Scientist: The target is a carboxypeptidase-like regulatory domain-containing protein from a Chitinophagaceae bacterium: MRKFVLITGLLLSGYIVHAQTYYAVMVLDAKDGSPITGATIKIKSTGVILVTSQSGNAVVQASPTDSLHIQSKGYKDREISLVNQSQAISIVMVSAPKIVASKPKKKKH

The starting antibody Fv is: VH: QVQLQQSGAELVKPGASVKISCKASGYTFTRSRMNWVKQRPGKGLEWIGQIYTSSGKTNYNGKFKGKATLTADKSSSTAYMQFSSLTSEDSAVYFCARQDFYNAGQFVYWGQGTTLTVSS VL: DIQMTQTTSSLSASLGDRVSISCRASQDLLFMLNWYQQKPDGTVKLLIHYASNLQSGVPSRFSGSGFGTDYSLTITNLEQEDIATYFCQQSYDDPWTFGAGTKLEIK

Predicted starting complex, target first:
Amino acid sequence: MRKFVLITGLLLSGYIVHAQTYYAVMVLDAKDGSPITGATIKIKSTGVILVTSQSGNAVVQASPTDSLHIQSKGYKDREISLVNQSQAISIVMVSAPKIVASKPKKKKH
Amino acid sequence: QVQLQQSGAELVKPGASVKISCKASGYTFTRSRMNWVKQRPGKGLEWIGQIYTSSGKTNYNGKFKGKATLTADKSSSTAYMQFSSLTSEDSAVYFCARQDFYNAGQFVYWGQGTTLTVSS
Amino acid sequence: DIQMTQTTSSLSASLGDRVSISCRASQDLLFMLNWYQQKPDGTVKLLIHYASNLQSGVPSRFSGSGFGTDYSLTITNLEQEDIATYFCQQSYDDPWTFGAGTKLEIK
């Protein structure tokens, strides 16, 4: 019933390569919808880090089974699963409690 | 039924100032960005800038910085664009366009346009 | 600034035809490209966002495709109401820039 699945499943799981695709990620302030410049986006499976532009954008090449960890000074961290996400993703960041000293972003203009 | 109603056509002389209005209805005015776009025949469309109607923050195309001033009045749900030191190059149709709060650079709803003619 | 090129300024087709309108960017947009329709009365609406995503309320005979620098808008089963000028616009980086437009006429 499952004998061949045991051996095949274990060996194949070590060699499964997930297709990569591109994601346009926009990181925005929850309060006023302004772009967050210099936010870091970490691809969890690989540890690759991307940084948002002055327009709040980054292009992420990742497996659709991956997750992203988003950080920016003055904001609560966010983790987003890419499962069932469109290739265009808006990530809204909520300000961290105020005792954090640094102002989070410069605006591009 | 989102609507953006712009003020009427303007005929002005070079060197004058003009203020074009865009009154919003059918949505929460403060949960969007209002954009302004210039259309000249044969020149296509040019993005002038945007205003975050919640905060009053602005972002201008460098070509229009110092030329156009964007403001918003939350109490009347109205966005404004003011030009100063007008020249014949400013003759165009000007649109206001609503951008979804969480999407940059996508202009979902447009006003009907305001024709500005700068004539000596 | 990112230059957007629509090399075809006007295009003539018959009712029921399939037409495609091209747009090229001066740099990679990665799919961050929108399409607008401007009717003869000046009315503008968003048709397609991010290359291929149809806006709510837009007929399914409209579709978009492309990645990188080359994009197209396709209209199938052309109808009289499709007489308009079609603009591409990049949303990759500000300033947001537009193509010069392609005017579609029904013969």
């Amino acid at each position: 019933m499952r004998k061949f699945v045991l051996i095949t499943g274990l060996l194949l799981s070590g060699y499964i390569v997930h297709a990569q695709t591109y994601y346009a990620v926009m990181v925005l302030d929850a309060k006023d919808g302004s772009p967050i410049t210099g936010a870091t986006i970490k691809i969890k499976s690989t540890g690759v880090i991307l940084v948002t532009s002055q327009s709040g954008n980054a292009v992420v090449q990742a497996s659709p089974t991956d997750s992203l960890h988003i950080q920016s000074k003055g904001y609560k961290d966010r983790e987003i699963s890419l499962v069932n996400q469109s290739q265009a993703i808006s990530i809204v960041m909520v300000s961290a409690p105020k005792i954090v000293a640094s102002k989070p972003k410069k605006k591009k203009h | 039924q989102v609507q953006l109603q712009q003020s009427g056509a303007e005929l002005v002389k070079p060197g004058a100032s003009v203020k074009i209005s865009c009154k919003a209805s059918g949505y929460t005015f403060t949960r969007s960005r209002m954009n302004w776009v210039k259309q000249r025949p044969g020149k296509g469309l040019e993005w002038i800038g945007q205003i975050y109607t919640s905060s009053g923050k602005t972002n201008y195309n460098g070509k229009f910085k110092g030329k156009a001033t964007l403001t918003a009045d939350k109490s009347s749900s109205t966005a404004y664009m003011q030009f100063s030191s007008l020249t014949s190059e400013d003759s165009a149709v000007y649109f206001c366009a609503r951008q979804d709060f969480y999407n940059a650079g996508q202009f979902v709803y447009w006003g009907q346009g305001t024709t500005l003619t700068v004539s000596s | 600034d990112i230059q957007m090129t629509q090399t075809t300024s006007s295009l003539s087709a018959s009712l029921g035809d399939r037409v495609s309108i091209s747009c090229r960017a001066s740099q990679d947009l990665l799919f961050m490209l929108n399409w607008y329709q401007q009717k003869p009365d000046g009315t503008v609406k968003l048709l397609i966002h991010y290359a291929s995503n149809l806006q709510s309320g837009v007929p399914s005979r409209f579709s978009g495709s492309g990645f990188g620098t080359d994009y197209s808008l396709t209209i199938t089963n052309l109808e009289q109401e499709d007489i308009a000028t079609y603009f591409c616009q990049q949303s990759y980086d500000d300033p947001w820039t537009f193509g010069a437009g392609t005017k579609l006429e029904i013969k």

Colleague: Every structure and binding outcome here comes from computation, not measurement.

Scientist: Numbering sequentially along each chain, what does light-chain F31M+Y50E do?

Colleague: It ranks lower than the starting sequence. It replaces aromatics in CDR-L1 and CDR-L2 with a flexible methionine and an acid, but neither design docks convincingly, so contacts offer no explanation.

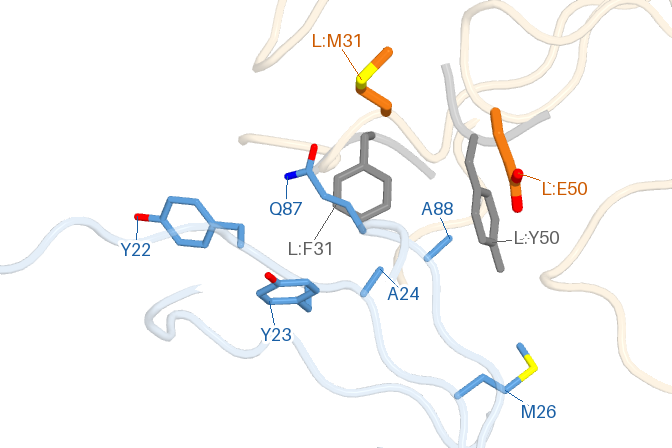
Light-chain F31M+Y50E near target Y22, A24 and Q87, with old side chains gray, new ones orange and target residues blue. Here and below, any dashes link polar atoms that lie close in one sampled model; the description keeps to bonds found in a majority of the models.

Scientist: What about heavy-chain Y102L+N103D with light-chain S91V?

Colleague: The ranking is essentially unchanged. These CDR-H3 and CDR-L3 mutations leave the binding mode unresolved, and the parent sequence stays.

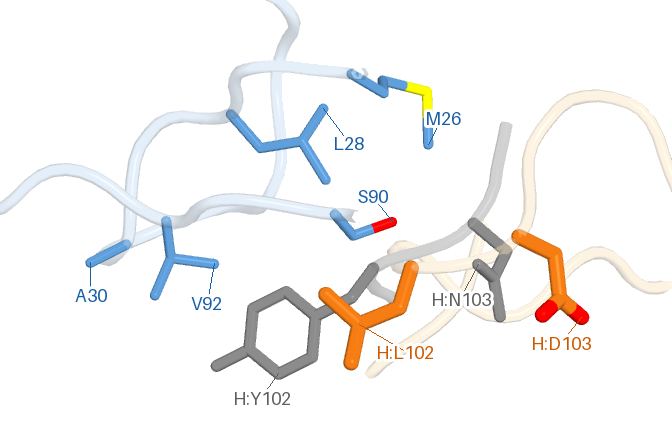
Heavy-chain Y102L+N103D with target M26, L28, S90 and V92.

Scientist: And light-chain L30N+F31K+Y92H?

Colleague: That candidate ranks lower. It makes CDR-L1 and CDR-L3 more polar, with still no reliable complex to interpret.

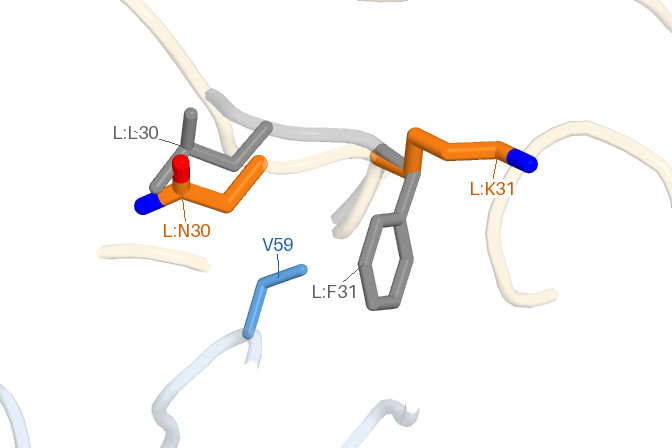
Light-chain L30N+F31K near target V59, with the old binder superimposed on the new pose.

Scientist: How does heavy-chain G105F with light-chain F31R fare?

Colleague: It is predicted to boost binding and becomes the parent sequence. A credible complex appears. Where glycine offered no side chain, heavy-chain F105 in CDR-H3 lies against the target's strand residues A24, V25, M26 and A88, a nonpolar surface suited to an aromatic ring. Light-chain R31 makes no consistent target contact. That suggests the ring anchors the complex, though the mutations aren't tested separately.

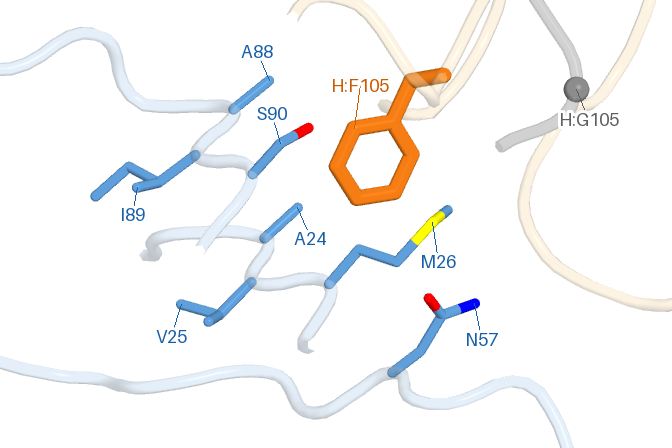
Heavy-chain G105F with target A24, V25, M26 and A88, the old binder superimposed on the new pose.

Scientist: From there, what happens with heavy-chain T30I+Y52N?

Colleague: It ranks far lower. In the parent sequence, heavy-chain T30 only grazes target K31, while Y52 in CDR-H2 covers the target's G33, S34 and P35. The candidate has no dependable placement, perhaps because asparagine cannot supply the ring's broad surface.

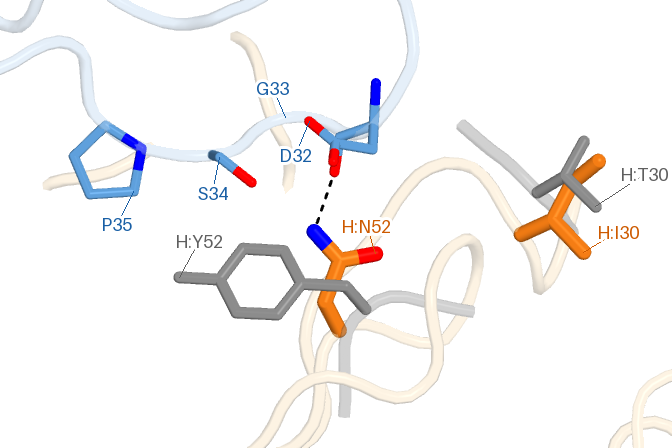
Heavy-chain T30I+Y52N beside target D32, G33, S34 and P35.

Scientist: Suppose we take heavy-chain R33T+Y102F+F105P?

Colleague: Predicted binding diminishes sharply, and the docking becomes uncertain. In the parent sequence, heavy-chain R33 hydrogen-bonds to the backbone of target G33, and heavy-chain Y102 rests on target V92. Threonine is probably too short for that bond, while proline removes the ring at 105 and constrains CDR-H3. Any of these mutations could contribute.

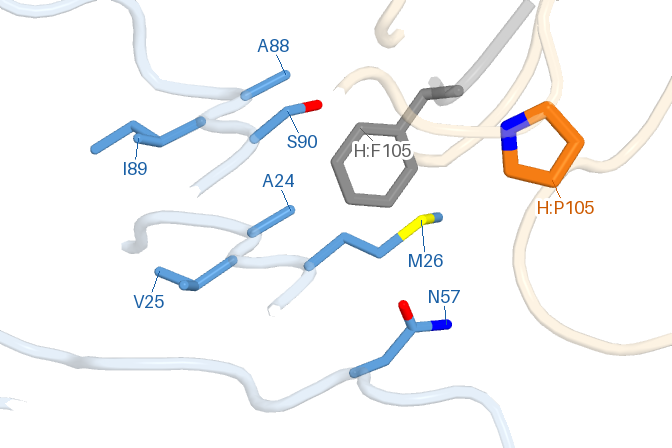
Heavy-chain F105P with target A24, V25, M26 and A88, the variant superimposed on the earlier pose.

Scientist: What of heavy-chain Y102W+A104G with light-chain S91K?

Colleague: It ranks far lower, with no trustworthy complex. Heavy-chain A104 normally touches target M26 and makes a backbone hydrogen bond to target S90. Glycine loses the methyl group and may loosen that stretch. The candidate also enlarges the ring beside target V92 and puts a long, charged side chain where light-chain S91 brushes target N57.

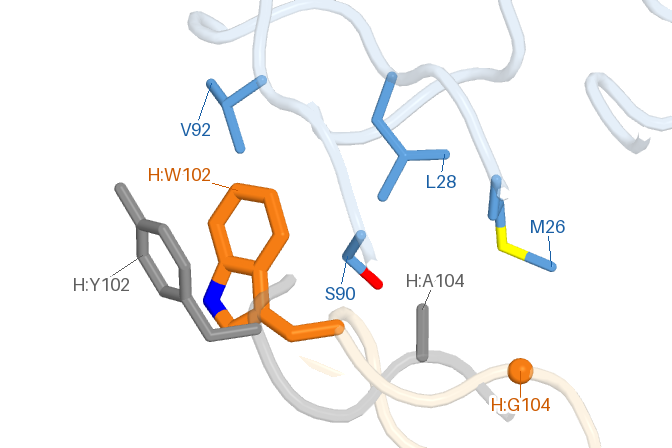
Heavy-chain Y102W+A104G with target M26, L28, S90 and V92.

Scientist: And heavy-chain S54N with light-chain Y50F+D94Y?

Colleague: This is predicted to diminish binding greatly, and the interface is no longer well defined. Light-chain Y50 lies against target Q87 and A88 and hydrogen-bonds to the backbone of target Y22. Phenylalanine keeps the ring but lacks the hydroxyl. Added bulk could also matter, since heavy-chain S54 sits against target D32 and light-chain D94 skims target S55.

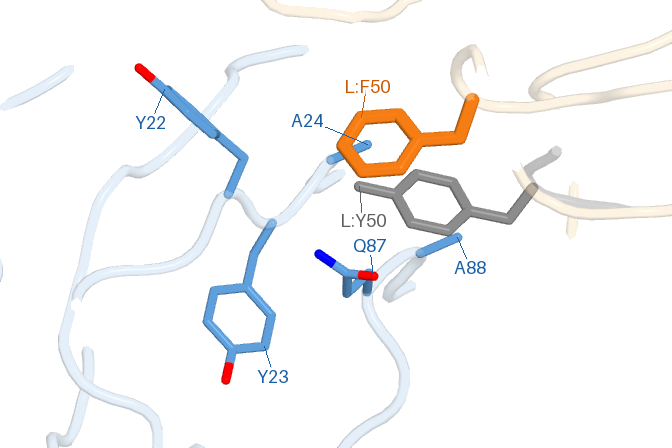
Light-chain Y50F near target Y22, Q87 and A88.

Scientist: Where does heavy-chain T30V+S55I+Y102W land?

Colleague: It ranks lower, although the complex holds. Heavy-chain W102 keeps the contact with target V92, and both it and heavy-chain F101 gain backbone hydrogen bonds to target S90. Heavy-chain I55 presses more closely on target D32 than serine does, while heavy-chain V30 loses threonine's faint touch on target K31. A nonpolar group beside an acid may be costly, but the contacts don't clearly explain the drop. Tryptophan at 102 evidently need not disrupt docking.

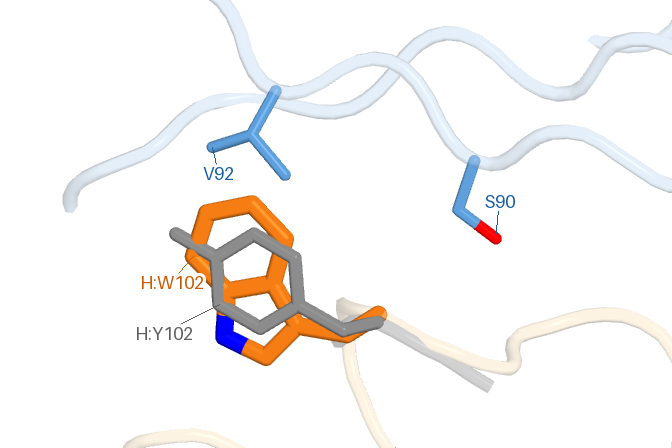
Heavy-chain Y102W beside target S90 and V92.

Scientist: What comes of heavy-chain R33W with light-chain Y50L+N53T?

Colleague: It ranks much lower and docks unreliably. Leucine cannot reproduce light-chain Y50's hydrogen bond to target Y22, and tryptophan may be the wrong shape for heavy-chain R33's bond to target G33. Light-chain N53 has only a marginal contact with target S86 to lose.

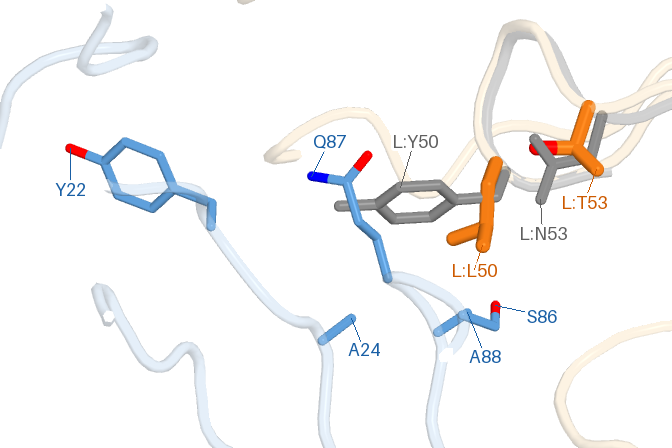
Light-chain Y50L+N53T with target Y22, S86, Q87 and A88, the variant superimposed on the earlier pose.

Scientist: How about heavy-chain R33D with light-chain S91P?

Colleague: Predicted binding falls steeply, leaving no clear binding mode. Aspartate cannot donate a hydrogen bond to target G33 as arginine does, and it brings negative charge toward the loop carrying target D32. Proline might also distort CDR-L3 near target N57.

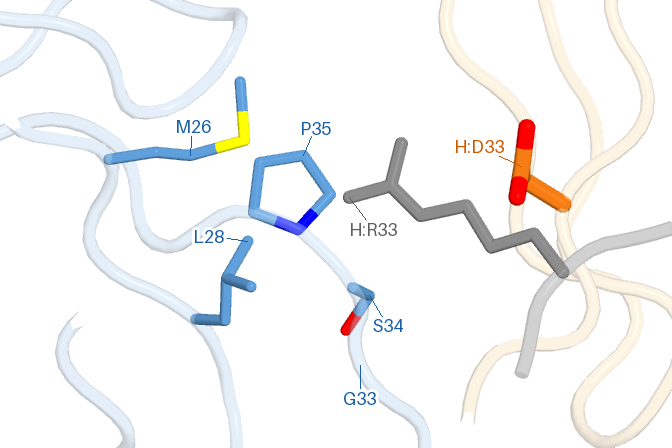
Heavy-chain R33D with target L28, G33, S34 and P35.

Scientist: And heavy-chain R33F+Y52F+F105D?

Colleague: That ranks far lower too, without a settled complex. Aspartate at 105 would put a charge against the target's nonpolar patch around A24 and M26. The phenylalanines also remove the hydrogen-bonding groups from the side chains facing target G33, so the causes can't be separated.

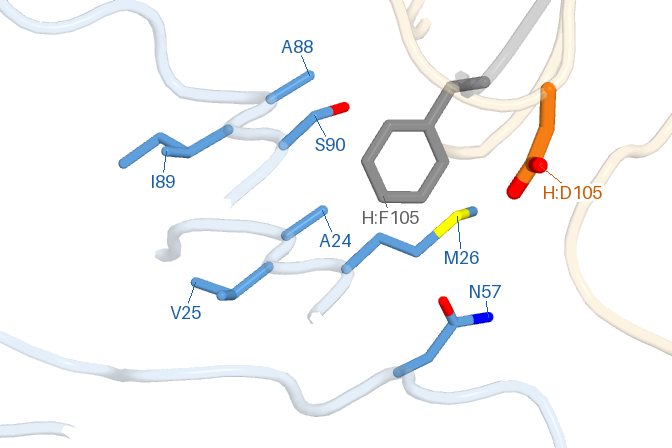
Heavy-chain F105D with target A24, V25, M26 and A88, the variant superimposed on the earlier pose.

Scientist: What does heavy-chain R33Y+F101I+Y102E give?

Colleague: It ranks far higher and is carried forward as the parent sequence. Heavy-chain Y33 keeps the hydrogen bond to target G33's backbone and also lies against that glycine. At heavy-chain 101, phenylalanine contacts target D32 and G33, whereas isoleucine meets target L28 and V92, a better chemical match. Heavy-chain E102 only grazes target S90 and V92.

Nearby, heavy-chain Y52 shifts from target S34 and P35 toward K31 and D32, gaining a hydrogen bond to target A30's backbone, while heavy-chain S54 leaves target D32. The gain may come from this whole rearrangement.

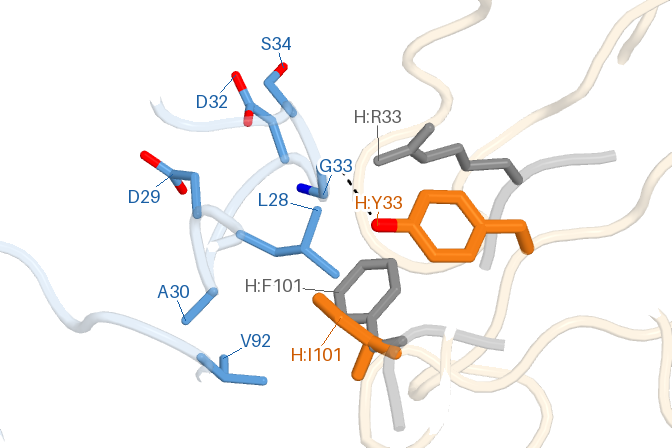
Heavy-chain R33Y+F101I with target L28, D32, G33 and V92.

Scientist: Next, heavy-chain S54K+N103D with light-chain L30H?

Colleague: It is predicted to boost binding, so it becomes the parent sequence. The contacts change too little to say why. Heavy-chain K54 brushes target A30 as well as K31, heavy-chain D103 skims target S90 as asparagine does, and light-chain H30 takes over leucine's contact with target V59.

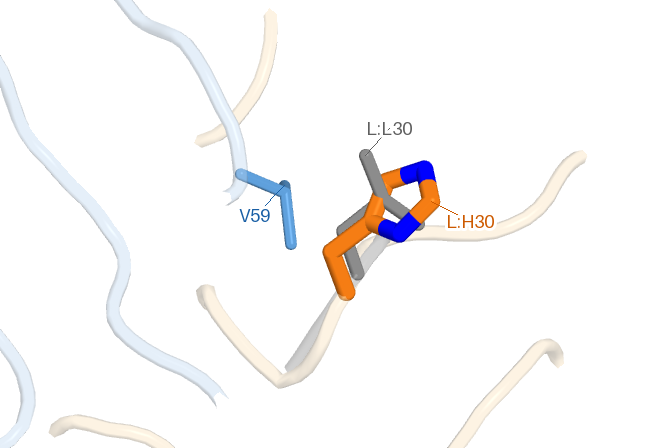
Light-chain L30H beside target V59.

Scientist: What about heavy-chain S55Y+A104Q with light-chain Y92N?

Colleague: It ranks far lower, and its placement is uncertain. Larger side chains may crowd the spots where heavy-chain S55 meets target D32 and heavy-chain A104 bonds through its backbone to target S90. Light-chain Y92 both leans on target N57 and makes a backbone hydrogen bond to it; asparagine could keep the bond but offers less surface.

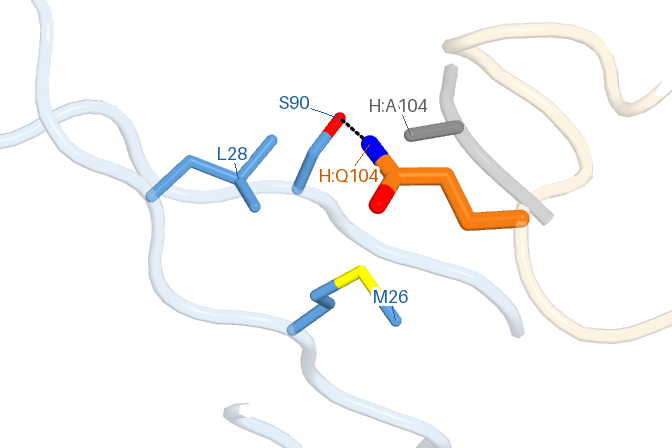
Heavy-chain A104Q with target M26, L28 and S90.

Scientist: And heavy-chain I101N with light-chain H30W?

Colleague: This is predicted to diminish binding substantially, with no convincing docking. Polar asparagine is a poor match for target L28 and V92, which isoleucine covers. Tryptophan may also be too large beside target V59, where both leucine and histidine fit.

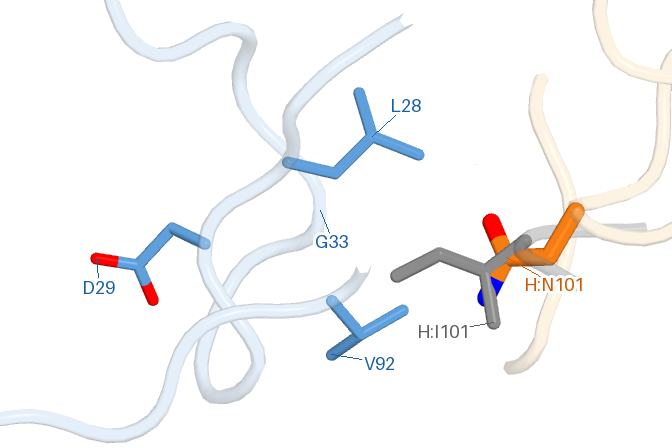
Heavy-chain I101N with target L28, D29, G33 and V92.

Scientist: How does heavy-chain Y52N+S55I with light-chain D93Y compare?

Colleague: It ranks far lower, and the antibody docks differently. Heavy-chain residues 52 and 55 leave the target's K31–G33 loop: N52 hydrogen-bonds to target T21, and I55 touches target A19 and T21. Light-chain Y93 has no lasting contact to replace aspartate's hydrogen bond to target S55. Both candidates containing heavy-chain Y52N lose the original pose, suggesting that the ring helps hold it.

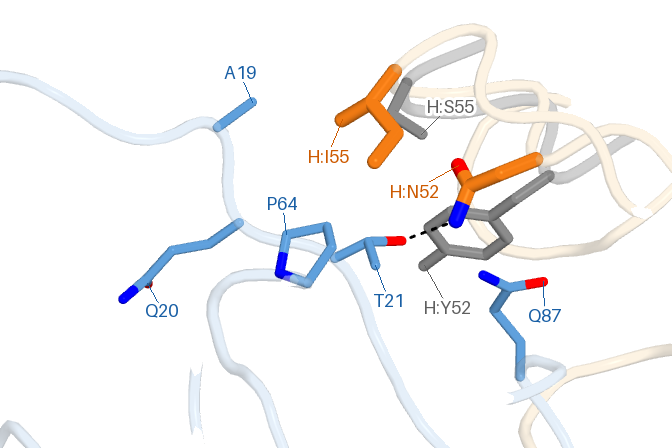
Heavy-chain Y52N+S55I with target A19, Q20 and T21, the old binder superimposed on the new pose.

Scientist: Which design is best overall?

Colleague: The one with heavy-chain R33Y+S54K+F101I+Y102E+N103D+G105F and light-chain L30H+F31R. It ranks far higher than the start and has a confidently predicted interface: VH: QVQLQQSGAELVKPGASVKISCKASGYTFTRSYMNWVKQRPGKGLEWIGQIYTKSGKTNYNGKFKGKATLTADKSSSTAYMQFSSLTSEDSAVYFCARQDIEDAFQFVYWGQGTTLTVSS VL: DIQMTQTTSSLSASLGDRVSISCRASQDLHRMLNWYQQKPDGTVKLLIHYASNLQSGVPSRFSGSGFGTDYSLTITNLEQEDIATYFCQQSYDDPWTFGAGTKLEIK

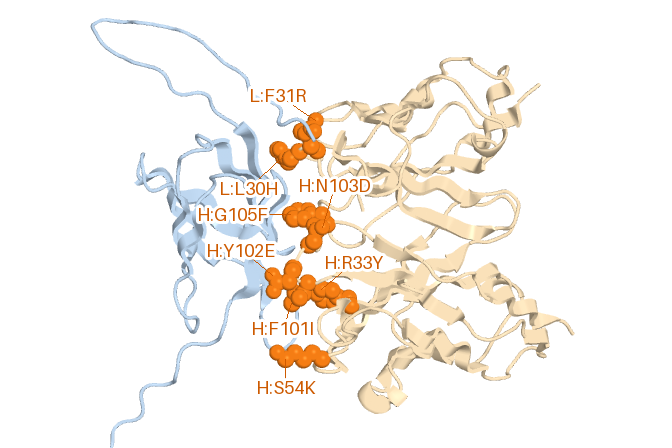
The final complex, with the target pale blue, the binder pale orange and side chains that differ from the start as orange spheres.

Scientist: So what does this target want from a binder?

Colleague: The predictions favor hydrophobic CDR-H3 side chains on the target's strands: heavy-chain F105 over target A24, V25, M26, A88 and I89, and heavy-chain I101 against target L28 and V92. Between them, a small heavy-chain A104 makes a backbone hydrogen bond to target S90.

At the target's K31–S34 loop, they favor rings and polar groups. Heavy-chain Y33 hydrogen-bonds to target G33, heavy-chain Y52 covers target K31 through G33, and a small heavy-chain S55 sits by target D32. Heavy-chain K57 forms a salt bridge with that aspartate and a hydrogen bond to target S34.

Light-chain Y50 adds an aromatic surface against target A24, Q87 and A88, and light-chain H30 and M32 contact target V59 and A24, respectively. Light-chain Y92, D93 and D94 supply hydrogen bonds to target N57 and S55.

The predictions disfavor candidates with polar or charged residues at heavy-chain 101 or 105, proline at 105, extra bulk at 55 or 104, or loss of tyrosine at heavy-chain 52 or light-chain 50. Since every candidate combines mutations, each of these preferences is an inference.